Q: What are the two sequences?

A: The target is a fungal serine/threonine-protein phosphatase: MPGLPSSVDLDECISRLYKKELLAESVIEAICAKTKELLMQESNVVHVQAPVTVVGDIHGQFYDLIEIFKIGGYCPDTNYLFLGDYVDRGMFSVETISLLVCLKLRYPTRVHLIRGNHESRGVTQSYGFYTECSRKYGNANVWHYFTDMFDFLTLSVVINNDIFCVHGGLSPSIHSIDQIKIIDRFREIPHEGPMADLVWSDPDPERDEFSLSPRGAGYTDSGRSHTKAPWPISSGATPTRNVTNSASLRAARDTLSVRRSSRSFSR

The starting binder is a nanobody: QVQLVESGGGLVQSGDSLRLSCTASGRAVRDLHMGWYRQAPGKRRELVADINLEGKIYYADSVKGRFTISRDNTKDTVYLQMNSLKPEDTAVYYCNAFDFSARKEYWGKGTQVTVSS

This is the structural model for those sequences.
């Protein structure tokens, strides 16, 4: 496994990225390789202790990400769980994912990254990230580095053994968290099945996020219907609660706040 | 294996137009993410325009309104119409294809465009 070259200083990388300065292509290769190594050690279900701030879609909205940090606190002062969809649609997907990767490497126990449906080769070819990488670097190499790394992102998080967090929703094939732990995740998101169900988000009521990609994971097969996100988050009524990217979180949550990059929630 | 052959480059005066063509073989153009890049001496290669499989188009800010990318799936050819050329458009122009199913990038040999004042 390649380590970080001696010329890669994570604190300098983070400082540059806060100024929205791109990292060199060779630095991107190095941080992606190291992040794959780190993520290989993580379970498909990562256990996290509160307090933690949960953040939904970002979609390349770099200034929204910075505003979240201004309000909620910068790493390492605040622990963060990101629910996926870091890239596509927005203009600054490269800067956004580069910053999150550097923060994950710098603070691996304080920053947690879940895979969304946009962390895939199929979706990123259609929704902007491929072209953004090509524009900013003059070739497809950076896109390869990031999408290879996306295969290693965890599928879900449990906060305080109580709150289940996933990008998309529950699968009809999954009846316990233990069944998630045995999924072979180190691959492209398949067209169907339990992994696909976990990573595909529900339709946004204000946007139809599922409607158009025959090449997106989980939606490239004819005859396949998209899956609604799981149940609404219930307030103190059950021992297990769910947080999804597209659901409003109900804070039973002295120790939890939720941010979405395009829509904000408060505690 | 995808092969890309560019044509249509040359020497022109400022304000002139050129049309570049890129013909693909080995895969249908409709199944490829096609792009035009350019590289001026001493500069990094930059994306000029691309067109994805669904027909969504991107233009670099420096060429918006002057350049048009299009494709003809029946001829497996992608075009770059370059109007109102400026000396800063002088570069080698490269056709690029990305095959997402094979996860492979392909480059043409390039064609020189020189715009004199």
């Amino acid at each position: 496994m390649p380590g970080l070259p001696s010329s890669v200083d994570l604190d300098e990388c983070i400082s540059r990225l806060y100024k929205k300065e791109l990292l060199a292509e060779s630095v991107i290769e190095a941080i992606c390789a190291k992040t794959k190594e780190l993520l290989m050690q993580e379970s498909n279900v990562v256990h996290v202790q509160a307090p933690v701030t949960v953040v939904g879609d970002i979609h390349g909205q770099f200034y929204d990400l910075i505003e979240i940090f201004k309000i909620g606190g910068y790493c390492p002062d605040t622990n963060y769980l990101f629910l996926g969809d870091y890239v596509d649609r927005g203009m600054f997907s490269v800067e956004t994912i580069s910053l999150l990767v550097c923060l994950k490497l710098r603070y691996p126990t304080r920053v947690h990254l879940i895979r969304g449906n946009h962390e895939s080769r199929g979706v990123t070819q259609s929704y902007g990230f491929y072209t953004e990488c090509s524009r900013k670097y003059g070739n497809a190499n950076v896109w390869h580095y990031f999408t290879d790394m996306f295969d290693f992102l965890t599928l879900s998080v449990v906060i305080n053994n109580d709150i289940f967090c996933v990008h998309g929703g529950l699968s009809p094939s999954i009846h316990s968290i233990d069944q998630i732990k045995i999924i072979d995740r180190f691959r492209e998101i398949p067209h169907e099945g339990p992994m696909a169900d976990l990573v595909w988000s529900d339709p946004d009521p204000e946007r139809d996020e599922f409607s158009l990609s025959p090449r997106g994971a989980g939606y490239t097969d004819s005859g396949r219907s998209h899956t609604k996100a799981p149940w609404p988050i219930s307030s103190g009524a059950t021992p297990t609660r769910n947080v999804t990217n597209s659901a409003s979180l109900r804070a039973a949550r002295d120790t939890l706040s939720v941010r979405r990059s395009s829509r904000s929630f408060s505690r | 294996q995808v092969q890309l052959v560019e044509s249509g480059g040359g020497l022109v005066q400022s304000g002139d137009s050129l049309r570049l063509s890129c013909t693909a073989s080995g895969r249908a153009v409709r199944d490829l993410h096609m792009g035009w890049y350019r590289q001026a001496p001493g500069k990094r290669r930059e994306l000029v325009a691309d067109i994805n499989l669904e027909g969504k188009i991107y233009y670099a800010d420096s060429v918006k309104g002057r350049f048009t990318i299009s494709r003809d799936n029946t001829k497996d050819t992608v075009y770059l119409q370059m109007n109102s050329l400026k000396p800063e458009d002088t570069a080698v122009y490269y056709c690029n294809a990305f095959d997402f199913s094979a996860r492979k990038e392909y480059w043409g040999k390039g064609t020189q465009v020189t715009v004199s004042s």

Q: Where do they meet?

A: On a mostly helical target patch including R121, Q125, Y130, T131, W143 and D151. Numbering is sequential along each chain, not an antibody scheme, so residues above 117 are always the target's. All structures and binding outcomes here are computed predictions, not measurements.

Q: What does K56E do to the starting design, our first baseline?

A: It is predicted to be harmful. The mutant has no reliable binding pose. K56, in CDR2, only grazes target S126, so its contacts do not explain why reversing the charge matters.

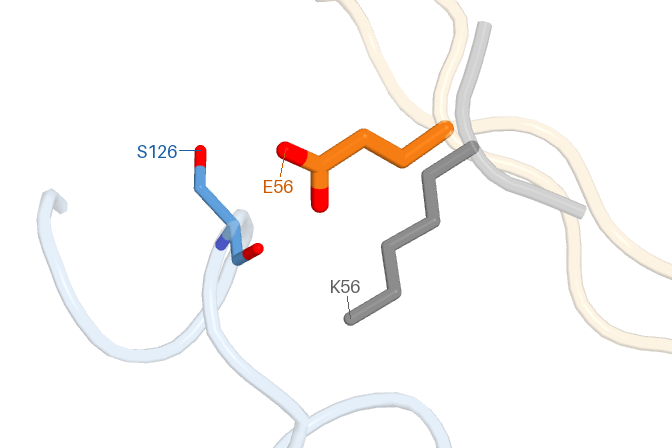
K56E near target S126, with the old side chain gray, the new one orange and target residues blue. Here and below, any dashes link polar atoms that lie close in one sampled model; a bond that most other predictions lack is treated as absent in the text.

Q: And F98T+E105Q, in CDR3?

A: The pair is predicted to be helpful and becomes the baseline. F98 lies against target Y130, A140, W143 and H144; the smaller threonine keeps Y130 and hydrogen-bonds to it. E105 hardly reaches the target, whereas neutral Q105 hydrogen-bonds to N141 and the A140 backbone. Binder N52 also gains a hydrogen bond to the Q125 backbone, and R103 a salt bridge to D151. Neither substitution can be credited alone.

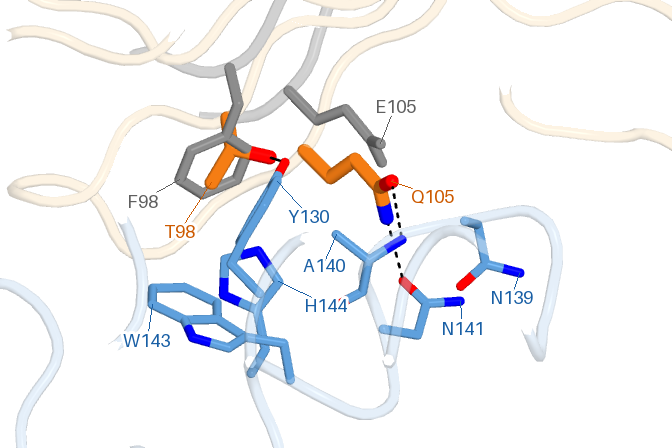
F98T+E105Q with target Y130, A140, N141, W143 and H144.

Q: What about D50I, in CDR2?

A: On this baseline it is predicted to be very harmful. Isoleucine cannot make the aspartate's hydrogen bond to target T131, and no dependable pose emerges to show anything replacing it.

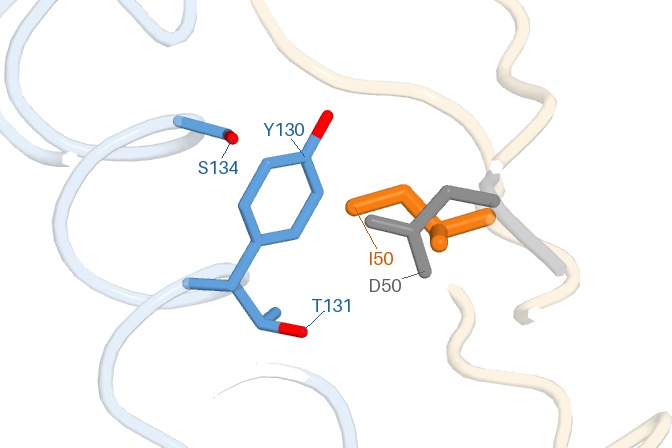
D50I with target Y130, T131 and S134.

Q: How does N52S+R103K+K104L fare?

A: A strongly harmful effect is predicted, with no convincing pose. N52 hydrogen-bonds to target Q125 and S126, R103 pairs with D151, and K104 just brushes H144. The shorter serine and lysine may fall short of those partners.

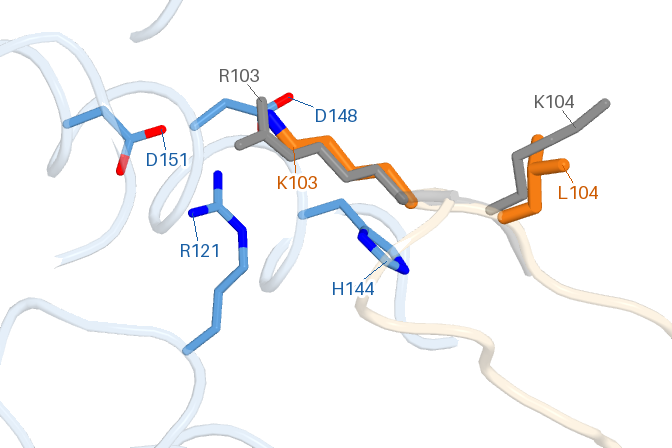
R103K and K104L with target R121, H144, D148 and D151.

Q: And D50H+N96S+R103P?

A: This mutant is predicted to be very harmful, and its placement is uncertain. It alters the hydrogen-bond partner of target T131 and a CDR3 residue grazing Y130. Proline also removes the charge that pairs with D151 and may distort the loop.

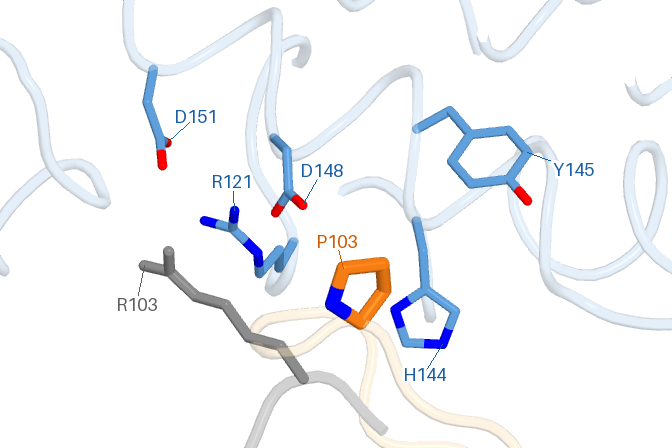
R103P laid onto the baseline pose, with target R121, D148 and D151.

Q: What comes of H33M+F100I+K104R?

A: These are predicted to be very helpful, and all three carry forward. In CDR1, H33 touches only target Y130, while flexible, nonpolar methionine reaches Q125, Y130 and W143. F100 covers those same residues beforehand; I100 rests against R121 instead, and T98 gains W143. R104, like the lysine, skims H144. The aromatic patch may be better filled this way, though the individual contributions are unresolved.

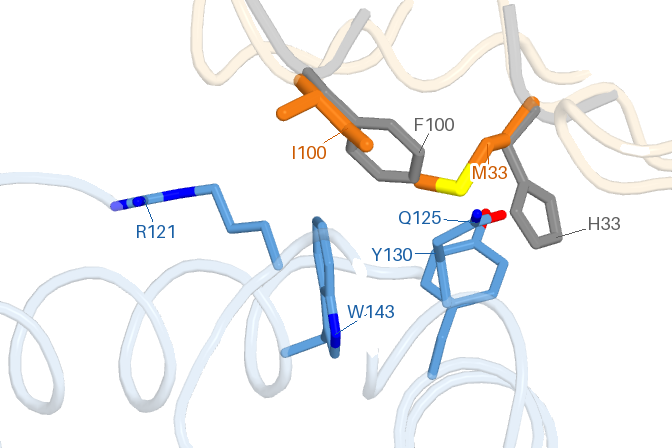
H33M and F100I with target R121, Q125, Y130 and W143.

Q: What does D50I do on this baseline?

A: Now it is predicted to be very helpful, and it joins the baseline. Isoleucine trades the hydrogen bond to target T131 for packing against T131 and Y130. Perhaps the preceding substitutions create a setting that suits a nonpolar side chain. The same substitution can have opposite effects in different backgrounds.

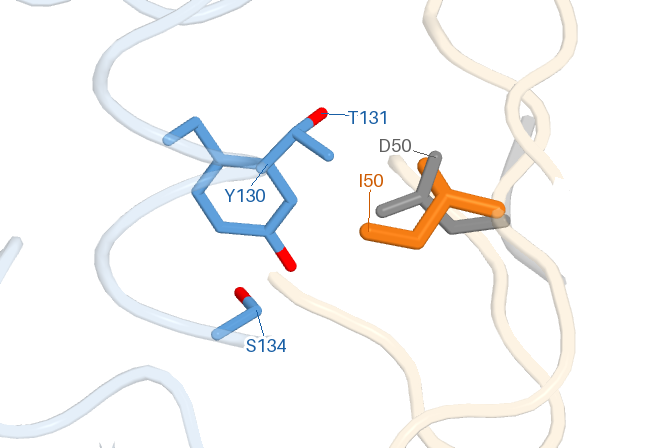
D50I with target Y130, T131 and S134.

Q: How about N52D+E54R+N96W?

A: The combination is predicted to be severely harmful. No trustworthy pose remains. In the baseline, N52 and E54 hydrogen-bond to target Q125, and E54 also to S126. Changing both charges could disrupt that network, while tryptophan adds bulk near Y130.

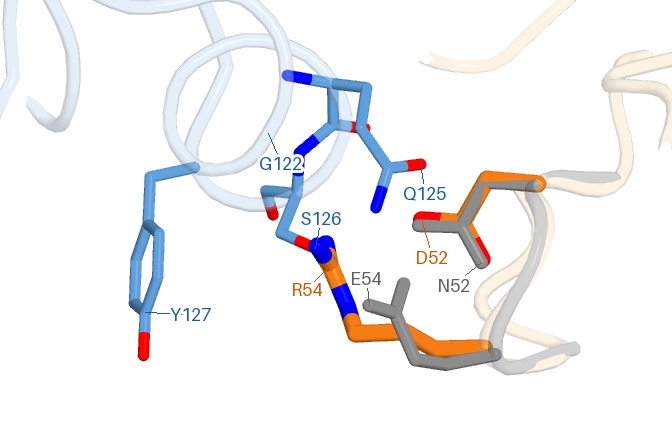
N52D and E54R laid onto the baseline pose, with target Q125 and S126.

Q: And I50L+T98N+R103L?

A: Harmful, the prediction says. L50 keeps the isoleucine's partners. N98 hydrogen-bonds to target Y130 and H144 but gives up the threonine's packing on Y130 and W143. L103 still touches R121 and removes a like-charge pairing there, yet loses the baseline's salt bridges to D148 and D151. Either loss could outweigh the gains.

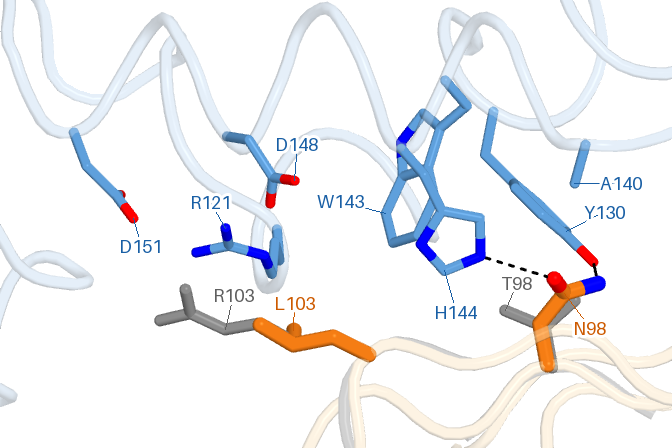
T98N and R103L with target Y130, W143, H144, R121, D148 and D151.

Q: What happens with I50T+K56S+Q105M?

A: It is predicted to be highly harmful, leaving no credible pose. Threonine offers target Y130 less nonpolar surface, serine may not reach the S126 backbone that K56 now hydrogen-bonds to, and methionine lacks the amide that bonds to A140 and N141.

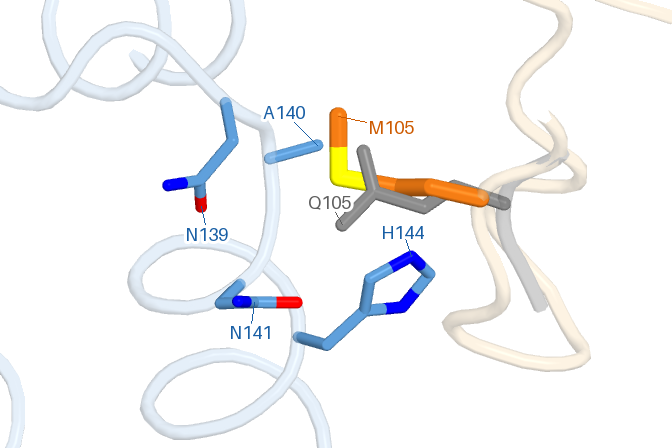
Q105M laid onto the baseline pose, with target A140 and N141.

Q: And L53D+E54K+R103K?

A: The predicted effect is very harmful. D53 replaces packing on target Q125 with a hydrogen bond, but K54 loses the glutamate's bonds to Q125 and S126, and N52 loses its packing and backbone bond at Q125. K103 stays near positive R121 without either salt bridge, suggesting that charge alone cannot replace arginine's reach and forked tip.

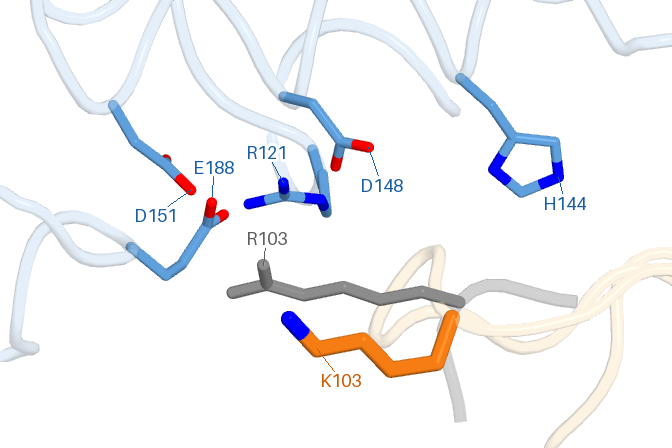
R103K with target R121, D148 and D151.

Q: What about R103E+R104L?

A: That pair is predicted to be very harmful, with no clear pose. Glutamate might suit target R121, but would probably repel D148 and D151, the arginine's partners. Leucine removes another positive charge, from a position barely in contact with H144.

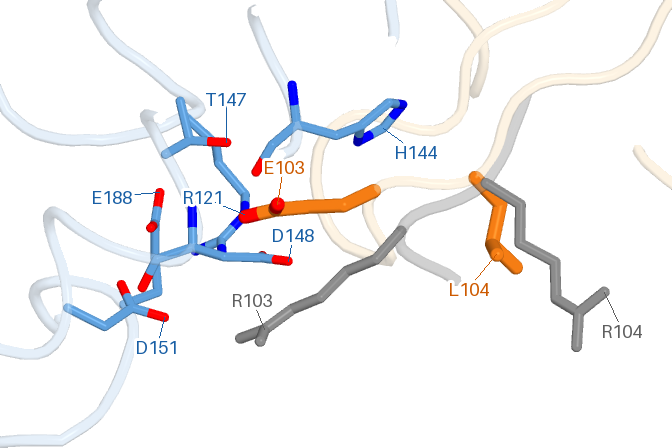
R103E and R104L laid onto the baseline pose, with target R121, H144, D148 and D151.

Q: And M33H+K56E+Q105E?

A: Together they are predicted to be strongly harmful. The mutant cannot be placed reliably. It gives up the methionine spanning target Q125, Y130 and W143, and puts acids where K56 and Q105 can donate hydrogen bonds to backbone carbonyls, which charged glutamate cannot do.

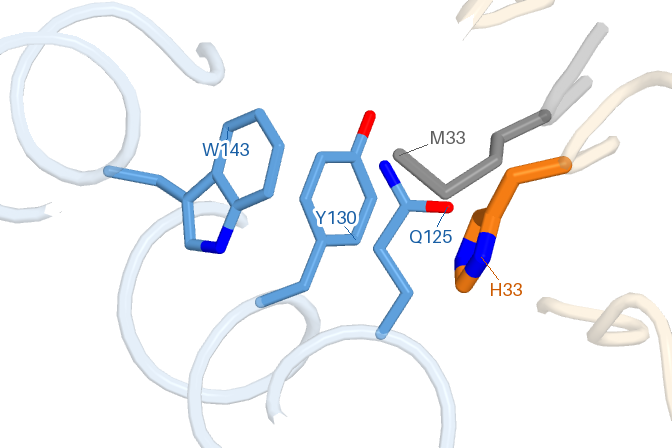
M33H with target Q125, Y130 and W143.

Q: What does L53Y do?

A: Even alone, it is predicted to be very harmful. Tyrosine packs against target Q125 as leucine does, while binder M33 loses W143. The larger ring may shift the binder, but the contacts hardly explain so large an effect.

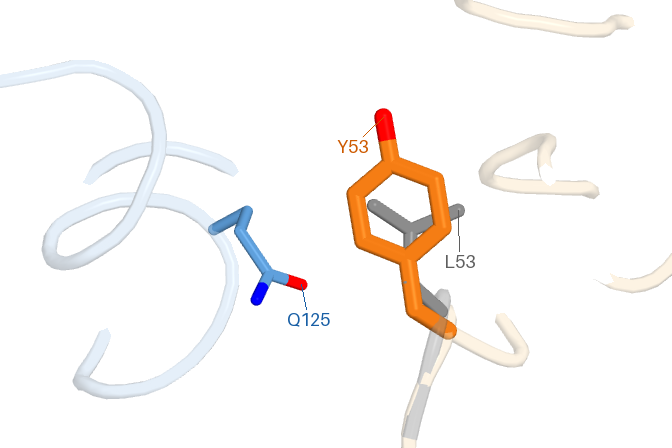
L53Y with target Q125.

Q: And N52D?

A: A very harmful result is predicted. Asparagine packs against target Q125 and hydrogen-bonds to its side chain and backbone; aspartate barely meets Q125 or S126, and M33 loses W143. A charge lacking partners may be costly to bury here.

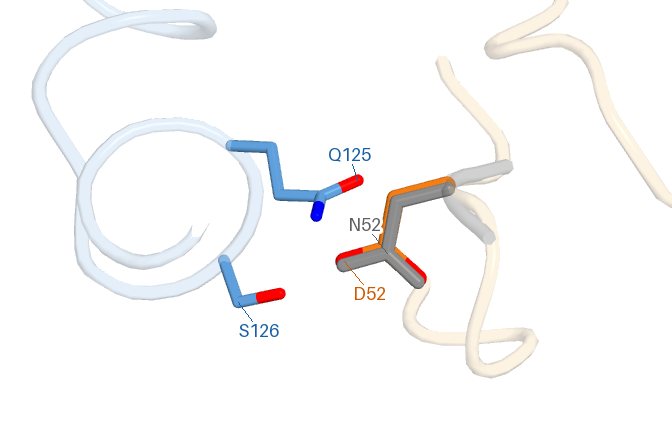
N52D with target Q125 and S126.

Q: What about N52L?

A: It is predicted to be harmless, about level with the baseline, which stays. Leucine gives up the bonds to target Q125 and packs against Y130, possibly compensating. Binder E54 loses its bond to S126, and M33 again loses W143, so that contact is unlikely by itself to explain the previous two outcomes.

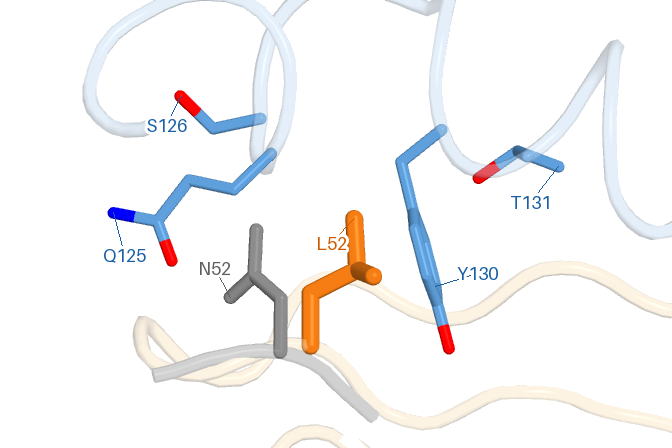
N52L with target Q125, S126, Y130 and T131.

Q: And M33H+N52Q+R104T?

A: The set is predicted to be very harmful, without a dependable pose. Histidine may cover target Y130 and W143 less well, the longer glutamine may misplace its amide at Q125, and threonine removes a charge near H144. Their effects cannot be separated.

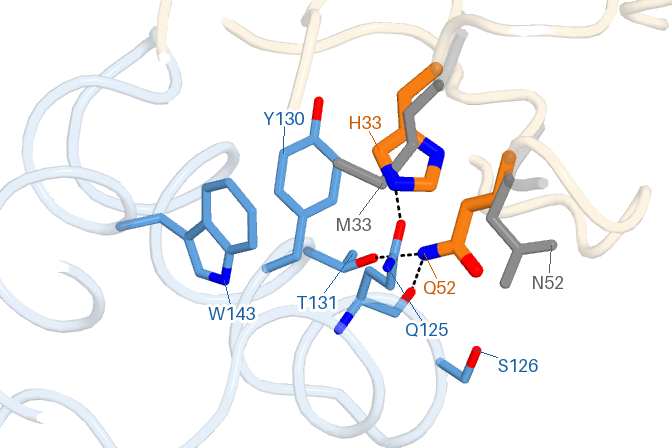
M33H and N52Q with target Q125, S126, Y130 and W143.

Q: Which design is best overall?

A: H33M+D50I+F98T+F100I+K104R+E105Q, which has a confidently modelled interface and is predicted to bind far better than the start: QVQLVESGGGLVQSGDSLRLSCTASGRAVRDLMMGWYRQAPGKRRELVAIINLEGKIYYADSVKGRFTISRDNTKDTVYLQMNSLKPEDTAVYYCNATDISARRQYWGKGTQVTVSS

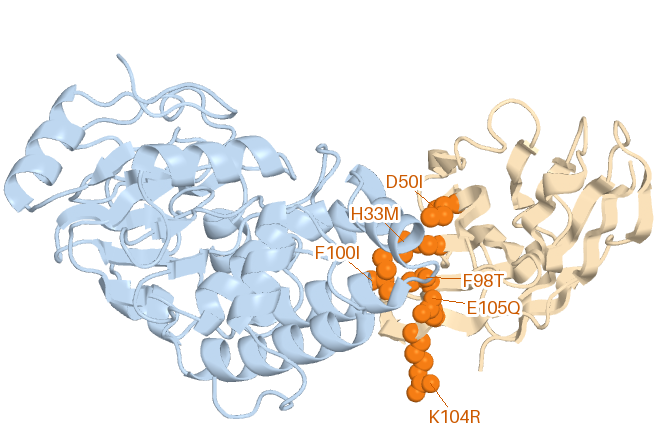
The final complex, with the target pale blue, the binder pale orange and substituted side chains as orange spheres.

Q: What does this target want from a binder?

A: The predictions favor nonaromatic packing around target Y130, W143 and T131, supplied by binder M33, T98 and I50, with I100 against R121 and Q125. Isoleucine at 50 is favored only once the substitutions at 33, 100 and 104 are present.

Around that core, they favor matched polar groups: R103 for target D148 and D151, Q105 for A140 and N141, and E54 and K56 along Q125 and S126. Position 52 accepts asparagine or leucine.

They argue against aspartate at 52, tyrosine at 53 and, at least in the starting design, glutamate at 56. Every mutant replacing R103 is also disfavored, although each carries other substitutions too.